Student: The target is a head-tail connector protein from Bacillus mycoides, or possibly one domain of it.

Its sequence is: MKDMLLQDVKSRLRITWDDEDAQLIKTIERGKAYLQNLCGTSFSFEQEDQVKQLLIERCRYEYNNALEDFEKNFRGELQRFIIDAALKERSKNETIQRNIS

The starting antibody Fv is: VH: EVKLHQSGAELVNPGASVKISCKAPGYILTSGFMEWVKQRPGHGLEWIGEIQPGNGKTNYNEKFKDKATFTADTSSNTAYMQLSSLTSDDSAVYYCAKIFPGYWGQGTTVTVSS VL: DIELTQSPSSMYASLGERVTITCKASQDISKYLNWFQQKPGKSPKTLIYHTNSLADGVPSRFSGSGSGQDYSLIISSLEFEDMGIYYCLQDKSAPLTFGGGTKLELK

Predicted starting complex, target first:
Amino acid sequence: MKDMLLQDVKSRLRITWDDEDAQLIKTIERGKAYLQNLCGTSFSFEQEDQVKQLLIERCRYEYNNALEDFEKNFRGELQRFIIDAALKERSKNETIQRNIS
Amino acid sequence: EVKLHQSGAELVNPGASVKISCKAPGYILTSGFMEWVKQRPGHGLEWIGEIQPGNGKTNYNEKFKDKATFTADTSSNTAYMQLSSLTSDDSAVYYCAKIFPGYWGQGTTVTVSS
Amino acid sequence: DIELTQSPSSMYASLGERVTITCKASQDISKYLNWFQQKPGKSPKTLIYHTNSLADGVPSRFSGSGSGQDYSLIISSLEFEDMGIYYCLQDKSAPLTFGGGTKLELK
């Protein structure tokens, strides 16, 4: 079973074959864990948004054995991502507190 | 720091073949794609194609599919491009490259005698 | 095939000037645009990949910007060592394609 995220990563990497799918799935799962750990929250990675773009680029860096450069080159984007995620969690918690039923 | 090291210049007769080598550390060679690029005056830079050395998979520019053949030998950490049926139009500098994250070989000049 | 059109084809600039070189793609390349420099008799040296990611060892006076079809390389304060030819390269899709180059000469 192929998911859309695996196909998006393969498309970015110009991979048209399937024999690396298991390795790419592990790379994707490591990328998801990395981004979710940075924010302390879960994402679906189904939306065409910044977190999905960050995941795809992290997979590209790891596939090209350049992972040590990912944080350097995406420092500003990662900082904004962390801040935006924290603000969304605060706004969500305030909404839940107000909607006592 | 990683460098891509190419084989030396070639002076060859028309109709012959030449094989250019590109040596890289193993972890560089087997990660992602090795790209091949042609450069000559008046024609700019042209992408010939790419190989993923770990599995031998290739993508060729349609313009070069009958001219170039890519191979790799992971035991010697070397990628190769063979150019066949050489003509004067094949006289150029040829580069191997990892476009991402930005490594280039020193170039190999091929001169086809007239 | 995705065409890249660089502007200008050549230019003169003085030391300390801000230099901007542009690259326009024939279709959206989603920021998969790279810049490299080539000095006479030398192999290319990558400056920028993914529109604005500075390659290792490249001075901070170099930067990139853009999205969609329109991209720029910026040198904030030109130095003597910056003379050479600058190229853009898209790696959104095969065939990978190059701009025609911009020759940068010191005034």

Where is the site?

Tutor: It spans the target's Arg12 to Glu20, much of it loop, and a mostly helical stretch from Glu57 to Phe74. Antibody residues carry HC or LC, for heavy or light chain, and the rest are the target's, all numbered sequentially along each chain. Every structure and binding effect here is a computational judgment, not a measurement. Each mutant is built on and compared with the best design so far, the template.

Student: What comes of HC Gln52 to Trp in CDR-H2, with HC Phe100 to Asp in CDR-H3?

Tutor: The pair is predicted to destabilize the complex greatly, leaving no reliable placement. HC Gln52 lies against Trp17 and hydrogen-bonds to Glu20 and Tyr63, while HC Phe100 rests on Arg60, Tyr61 and Asn64. Crowding by the indole or loss of the phenyl ring could each be responsible.

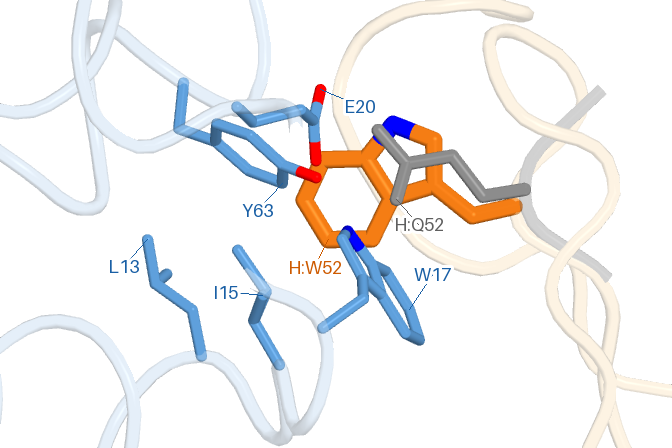
HC Gln52 to Trp, laid onto the template's pose near Trp17, Glu20 and Tyr63, with the old side chain gray, the new orange and the target blue. These views use one predicted model apiece and draw its polar contacts as dashes; some don't hold up in repeat predictions, and the text doesn't count them.

Student: And HC Gly54 to Lys, in CDR-H2?

Tutor: The modelled interaction gets stronger. Glycine makes no lasting contact, whereas lysine reaches Glu20 for a salt bridge. That apparently outweighs losing the HC Gly32 backbone bond to Tyr63 and the HC Lys57 bridge to Asp19. This mutant becomes the template.

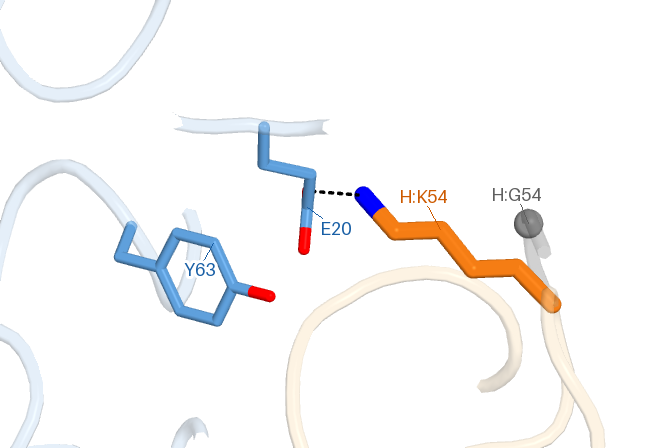
HC Gly54 to Lys, with Glu20 and Tyr63.

Student: How about HC Phe33 to Ile in CDR-H1, plus LC Tyr32 to Arg in CDR-L1?

Tutor: The calculation heavily disfavors them, and the docking becomes uncertain. The HC ring lies against Arg14 and Trp17, and the LC ring against Arg12. Arginine may repel Arg12, or branched isoleucine may fit poorly.

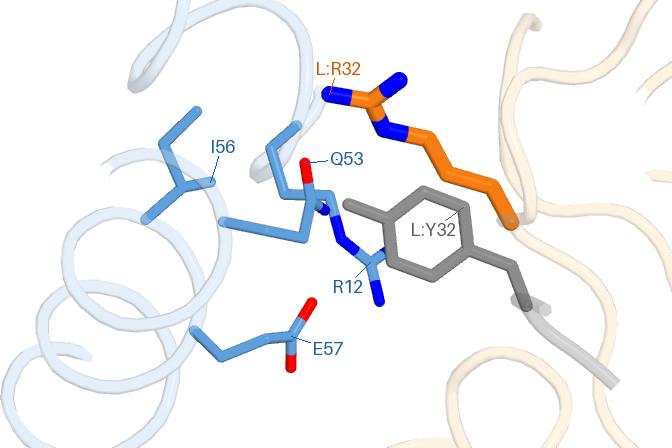
LC Tyr32 to Arg, with Arg12, Gln53 and Glu57.

Student: What about HC Asn59 to Asp in CDR-H2, with LC Tyr32 to Leu?

Tutor: The predicted effect is strongly negative, again without a trustworthy structure. HC Asn59 only grazes Arg14, and leucine lacks the flat face that LC Tyr32 offers Arg12, but neither swap can be singled out.

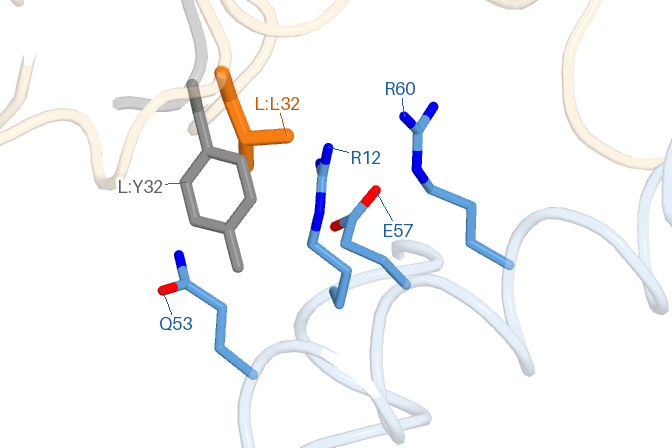
LC Tyr32 to Leu, laid onto the template's pose near Arg12, Glu57 and Arg60.

Student: And HC Gln52 to Asn alone?

Tutor: The calculation is indifferent, so the template stays. The shorter amide keeps both the Trp17 contact and the hydrogen bond to Tyr63, which suggests either length serves.

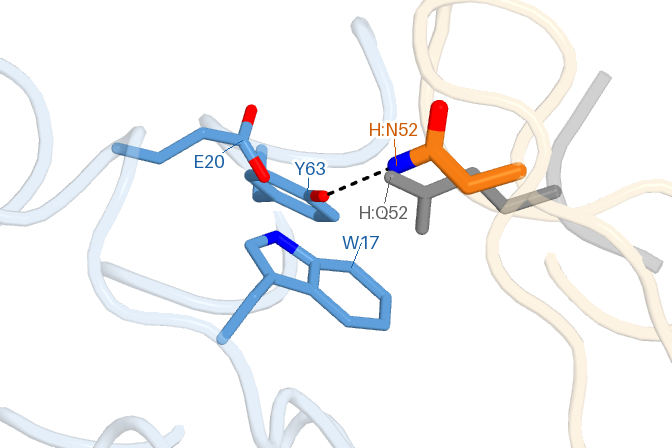
HC Gln52 to Asn, with Trp17, Glu20 and Tyr63.

Student: Suppose we combine HC Tyr27 to Trp in CDR-H1, HC Phe33 to Met and LC Tyr32 to Glu?

Tutor: That outperforms in silico and becomes the template. Either ring at HC 27 merely brushes Asn65. Methionine keeps Trp17 but lets go of Arg14, and glutamate adds a salt bridge to its Arg12 contact, though it sits near the similarly charged Glu57. The HC Gly32 bond to Tyr63 returns, and HC Lys54 gains one to Gln23. This mutant alone cannot apportion the credit.

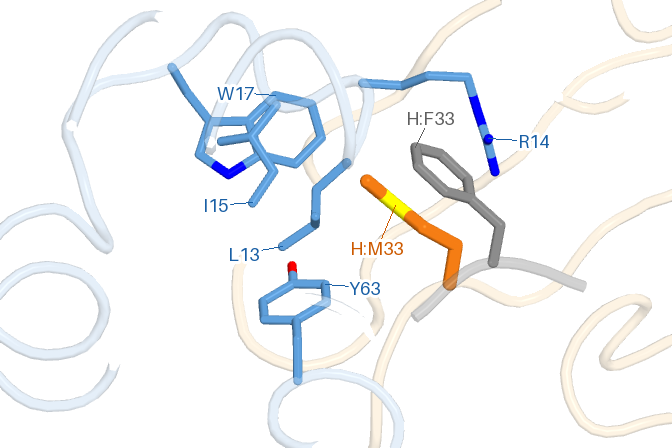
HC Phe33 to Met, with Arg14, Trp17 and Tyr63.

Student: What if HC Met33 goes back to Phe?

Tutor: The modelled interaction gets weaker, so methionine contributes. The ring touches Arg14 as well as Trp17, but the HC Gly32 bond to Tyr63 and the HC Lys54 bond to Gln23 disappear. A flexible side chain may let the neighboring backbone settle better.

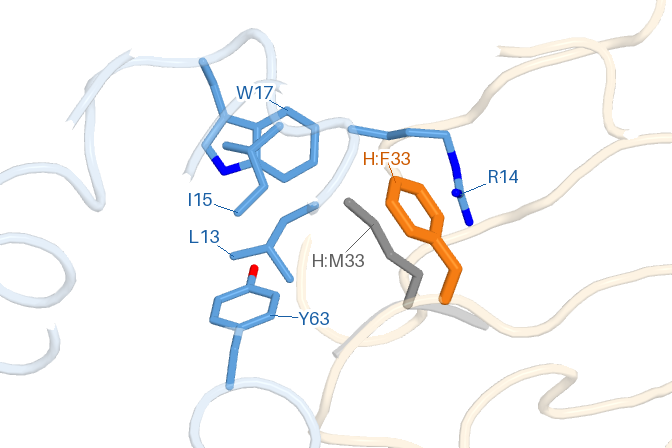
HC Met33 to Phe, with Arg14, Trp17 and Tyr63.

Student: How does LC Ser53 to Tyr fare, in CDR-L2?

Tutor: It is neutral in silico and is not kept. Both residues lie against Asn73 and hydrogen-bond to its backbone, so the ring seems to add little.

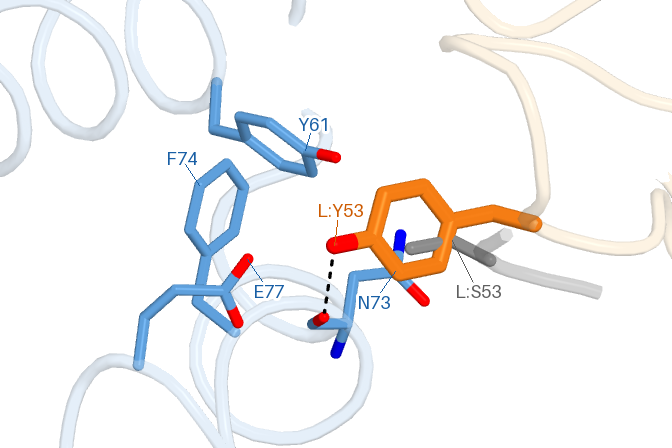
LC Ser53 to Tyr, with Tyr61, Asn73 and Phe74.

Student: And HC Trp27 to Leu, HC Gly32 to Arg in CDR-H1, and HC Asn59 to Val?

Tutor: They underperform badly in silico, with no dependable binding geometry. In the template, HC Trp27 is marginal, but HC Gly32 bonds to the Tyr63 backbone and HC Asn59 to the Arg14 backbone. Arginine may not fit so close in, and valine has no side-chain hydrogen bond to offer; either could matter.

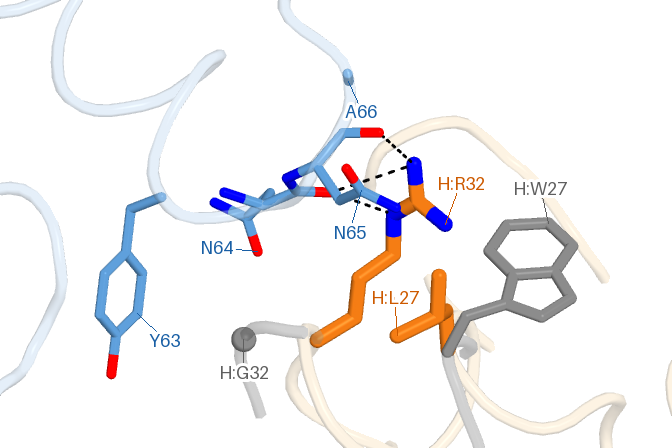
HC Gly32 to Arg and HC Trp27 to Leu, with Tyr63, Asn64 and Asn65.

Student: What about HC Glu35 to Asp in CDR-H1, together with HC Asn59 to Val?

Tutor: The modelled interaction gets far weaker. Aspartate keeps the charge but loses the salt bridge to Arg14, probably for lack of reach, and valine gives up the bond to that residue's backbone. HC Lys54 also releases Glu20 and Gln23. Both swaps loosen the hold on Arg14, so their shares are unclear.

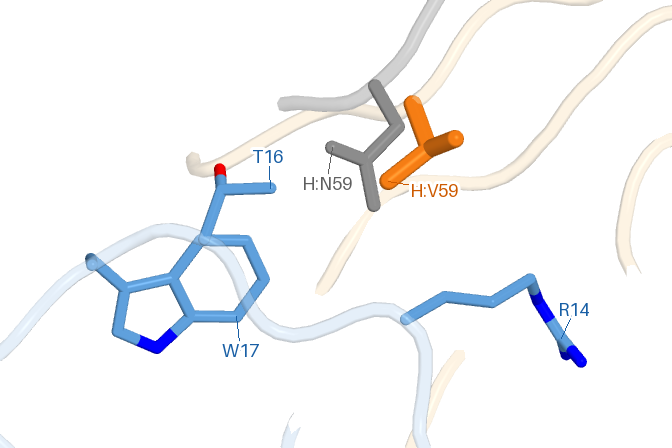
HC Asn59 to Val, with Arg14, Thr16 and Trp17.

Student: And LC Asp91 to Trp, in CDR-L3?

Tutor: Predicted stability hardly moves, and aspartate stays. The salt bridge with Arg60 gives way to packing against it, and a backbone bond shifts from Arg12 to Arg14. Arginine can pair with an acid or lie along a ring, so the trade may be even.

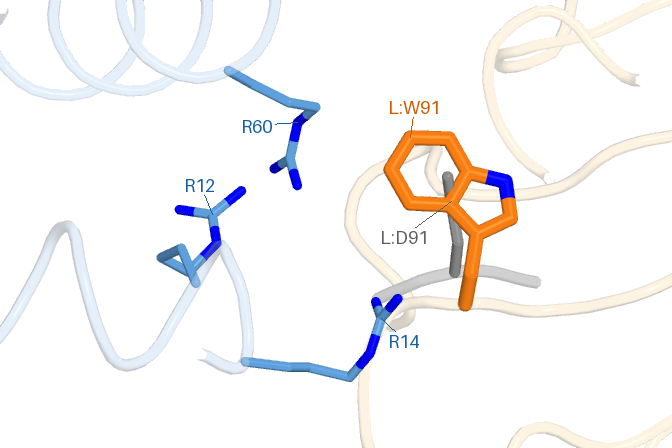
LC Asp91 to Trp, with Arg12, Arg14 and Arg60.

Student: How about LC Ala94 to Gln, in the same loop?

Tutor: It is disfavored by the calculation. Glutamine presses on Arg14, which alanine only skims, but HC Lys54 loses Glu20 and Gln23. The extra bulk may nudge the antibody out of position.

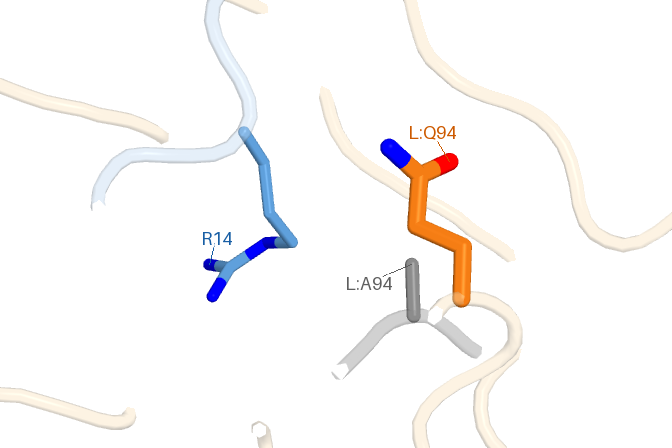
LC Ala94 to Gln, with Arg14.

Student: What follows from HC Gly32 to Asn, HC Asn59 to Asp and LC Glu32 to Tyr?

Tutor: They are predicted to destabilize the complex severely. HC Asn32 touches Asn64 but drops the Tyr63 backbone bond, and HC Asp59, unable to donate a side-chain hydrogen bond, loses Arg14. LC Tyr32 stays against Arg12, trading the salt bridge for a bond to Gln53. The lost bonds to the target's backbone are plausible, unproven causes.

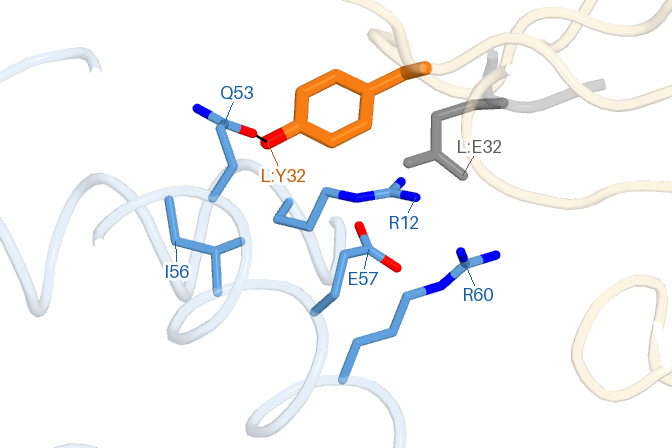
LC Glu32 to Tyr, with Arg12, Gln53 and Glu57.

Student: And HC Asn55 to Asp, in CDR-H2?

Tutor: The predicted effect is negative. Asparagine sits lightly by Trp17, Asp19 and Glu20, and aspartate puts a negative charge beside those acids. Repulsion is the likely cost, and the HC Gly32 bond to Tyr63 goes too.

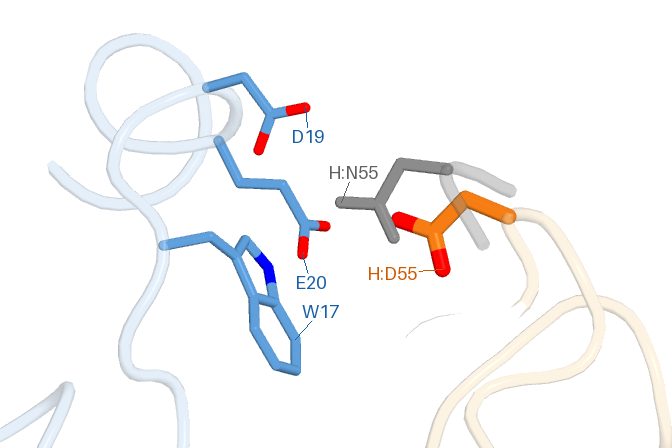
HC Asn55 to Asp, with Trp17, Asp19 and Glu20.

Student: What about LC Glu32 to Tyr, with LC Lys92 to Tyr in CDR-L3?

Tutor: The pair is predicted to stabilize the complex and becomes the template. LC Tyr32 gives up the Arg12 salt bridge but lies across Arg12, Glu57 and Arg60, replacing the charge conflict at Glu57 with a hydrogen bond. LC Tyr92 bonds through its backbone to Arg12, where lysine has no stable contact, and HC Asn59 gains a bond to Thr16. Either tyrosine, or both, could account for the gain.

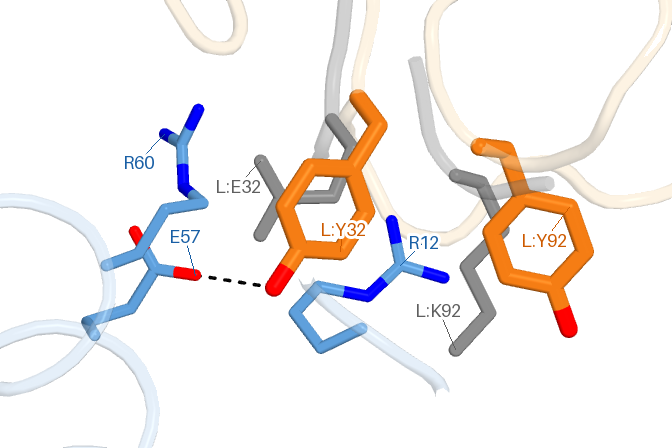
LC Glu32 to Tyr and LC Lys92 to Tyr, with Arg12, Glu57 and Arg60.

Student: What if we revert HC Trp27 to Tyr, HC Lys54 to Gly and LC Tyr92 to Lys?

Tutor: The modelled interaction is about as strong, so the template stands. The faint Asn65 contact, the Glu20 salt bridge and the LC 92 bond to Arg12 all go, while HC Gln52 picks up Glu20, perhaps compensating. This mutant differs from the start only by HC Met33, which points to methionine as the main gain.

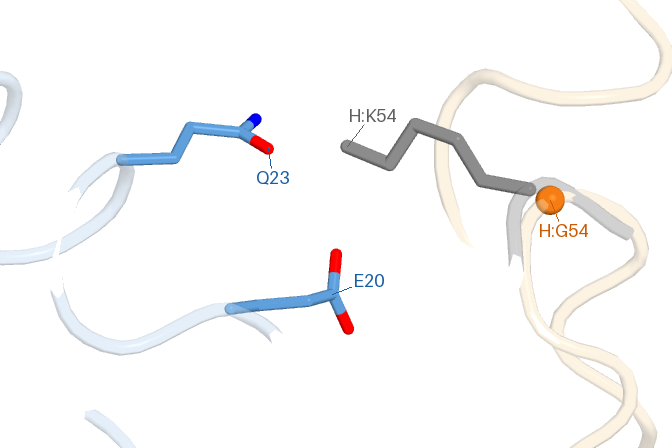
HC Lys54 to Gly, with Glu20 and Gln23.

Student: And HC Lys54 to Leu alone?

Tutor: The predicted effect is negligible, and lysine stays. Leucine loses the Glu20 bridge and finds no replacement. The bridge that seems to help in the starting design looks dispensable here, and the contacts don't say why.

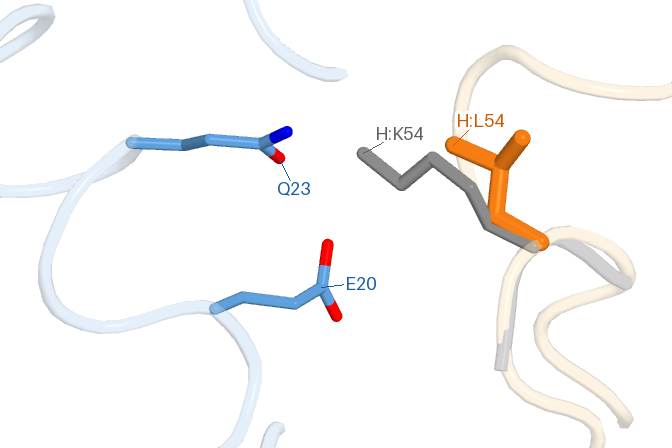
HC Lys54 to Leu, with Glu20 and Gln23.

Student: Which design is best overall?

Tutor: The one carrying HC Tyr27 to Trp, HC Phe33 to Met, HC Gly54 to Lys and LC Lys92 to Tyr. It far outperforms the start in silico, with a confidently predicted interface.

Its sequence is: VH: EVKLHQSGAELVNPGASVKISCKAPGWILTSGMMEWVKQRPGHGLEWIGEIQPKNGKTNYNEKFKDKATFTADTSSNTAYMQLSSLTSDDSAVYYCAKIFPGYWGQGTTVTVSS VL: DIELTQSPSSMYASLGERVTITCKASQDISKYLNWFQQKPGKSPKTLIYHTNSLADGVPSRFSGSGSGQDYSLIISSLEFEDMGIYYCLQDYSAPLTFGGGTKLELK

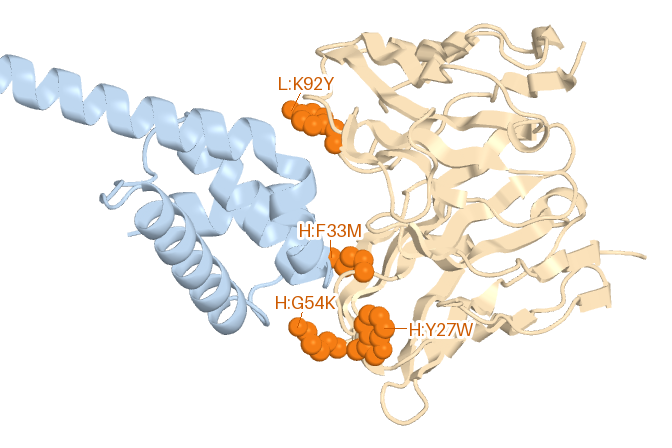
The final complex, with the target pale blue, the antibody pale orange and side chains that differ from the start as orange spheres.

Student: So what does this target want?

Tutor: The predictions favor flexible methionine at HC 33 against Trp17, beside an amide at HC 52 bonding to Tyr63. They favor surrounding Arg14 with glutamates at HC 35 and HC 50 and asparagine at HC 59, and keeping glycine at HC 32 against the Tyr63 backbone. The best design also sets HC Phe100 and LC Tyr32 against the helix bearing Glu57, Arg60 and Tyr61. Support for these retained residues is weaker, since HC 50 goes untested and the others change only in combinations.

There is latitude at LC 53, at LC 91 and, in the final template, at HC 54. The calculation disfavors an acid at HC 55 near Asp19 and Glu20, glutamine in place of the small LC Ala94, and combinations that give up hydrogen bonds to the target's backbone at Arg14 and Tyr63.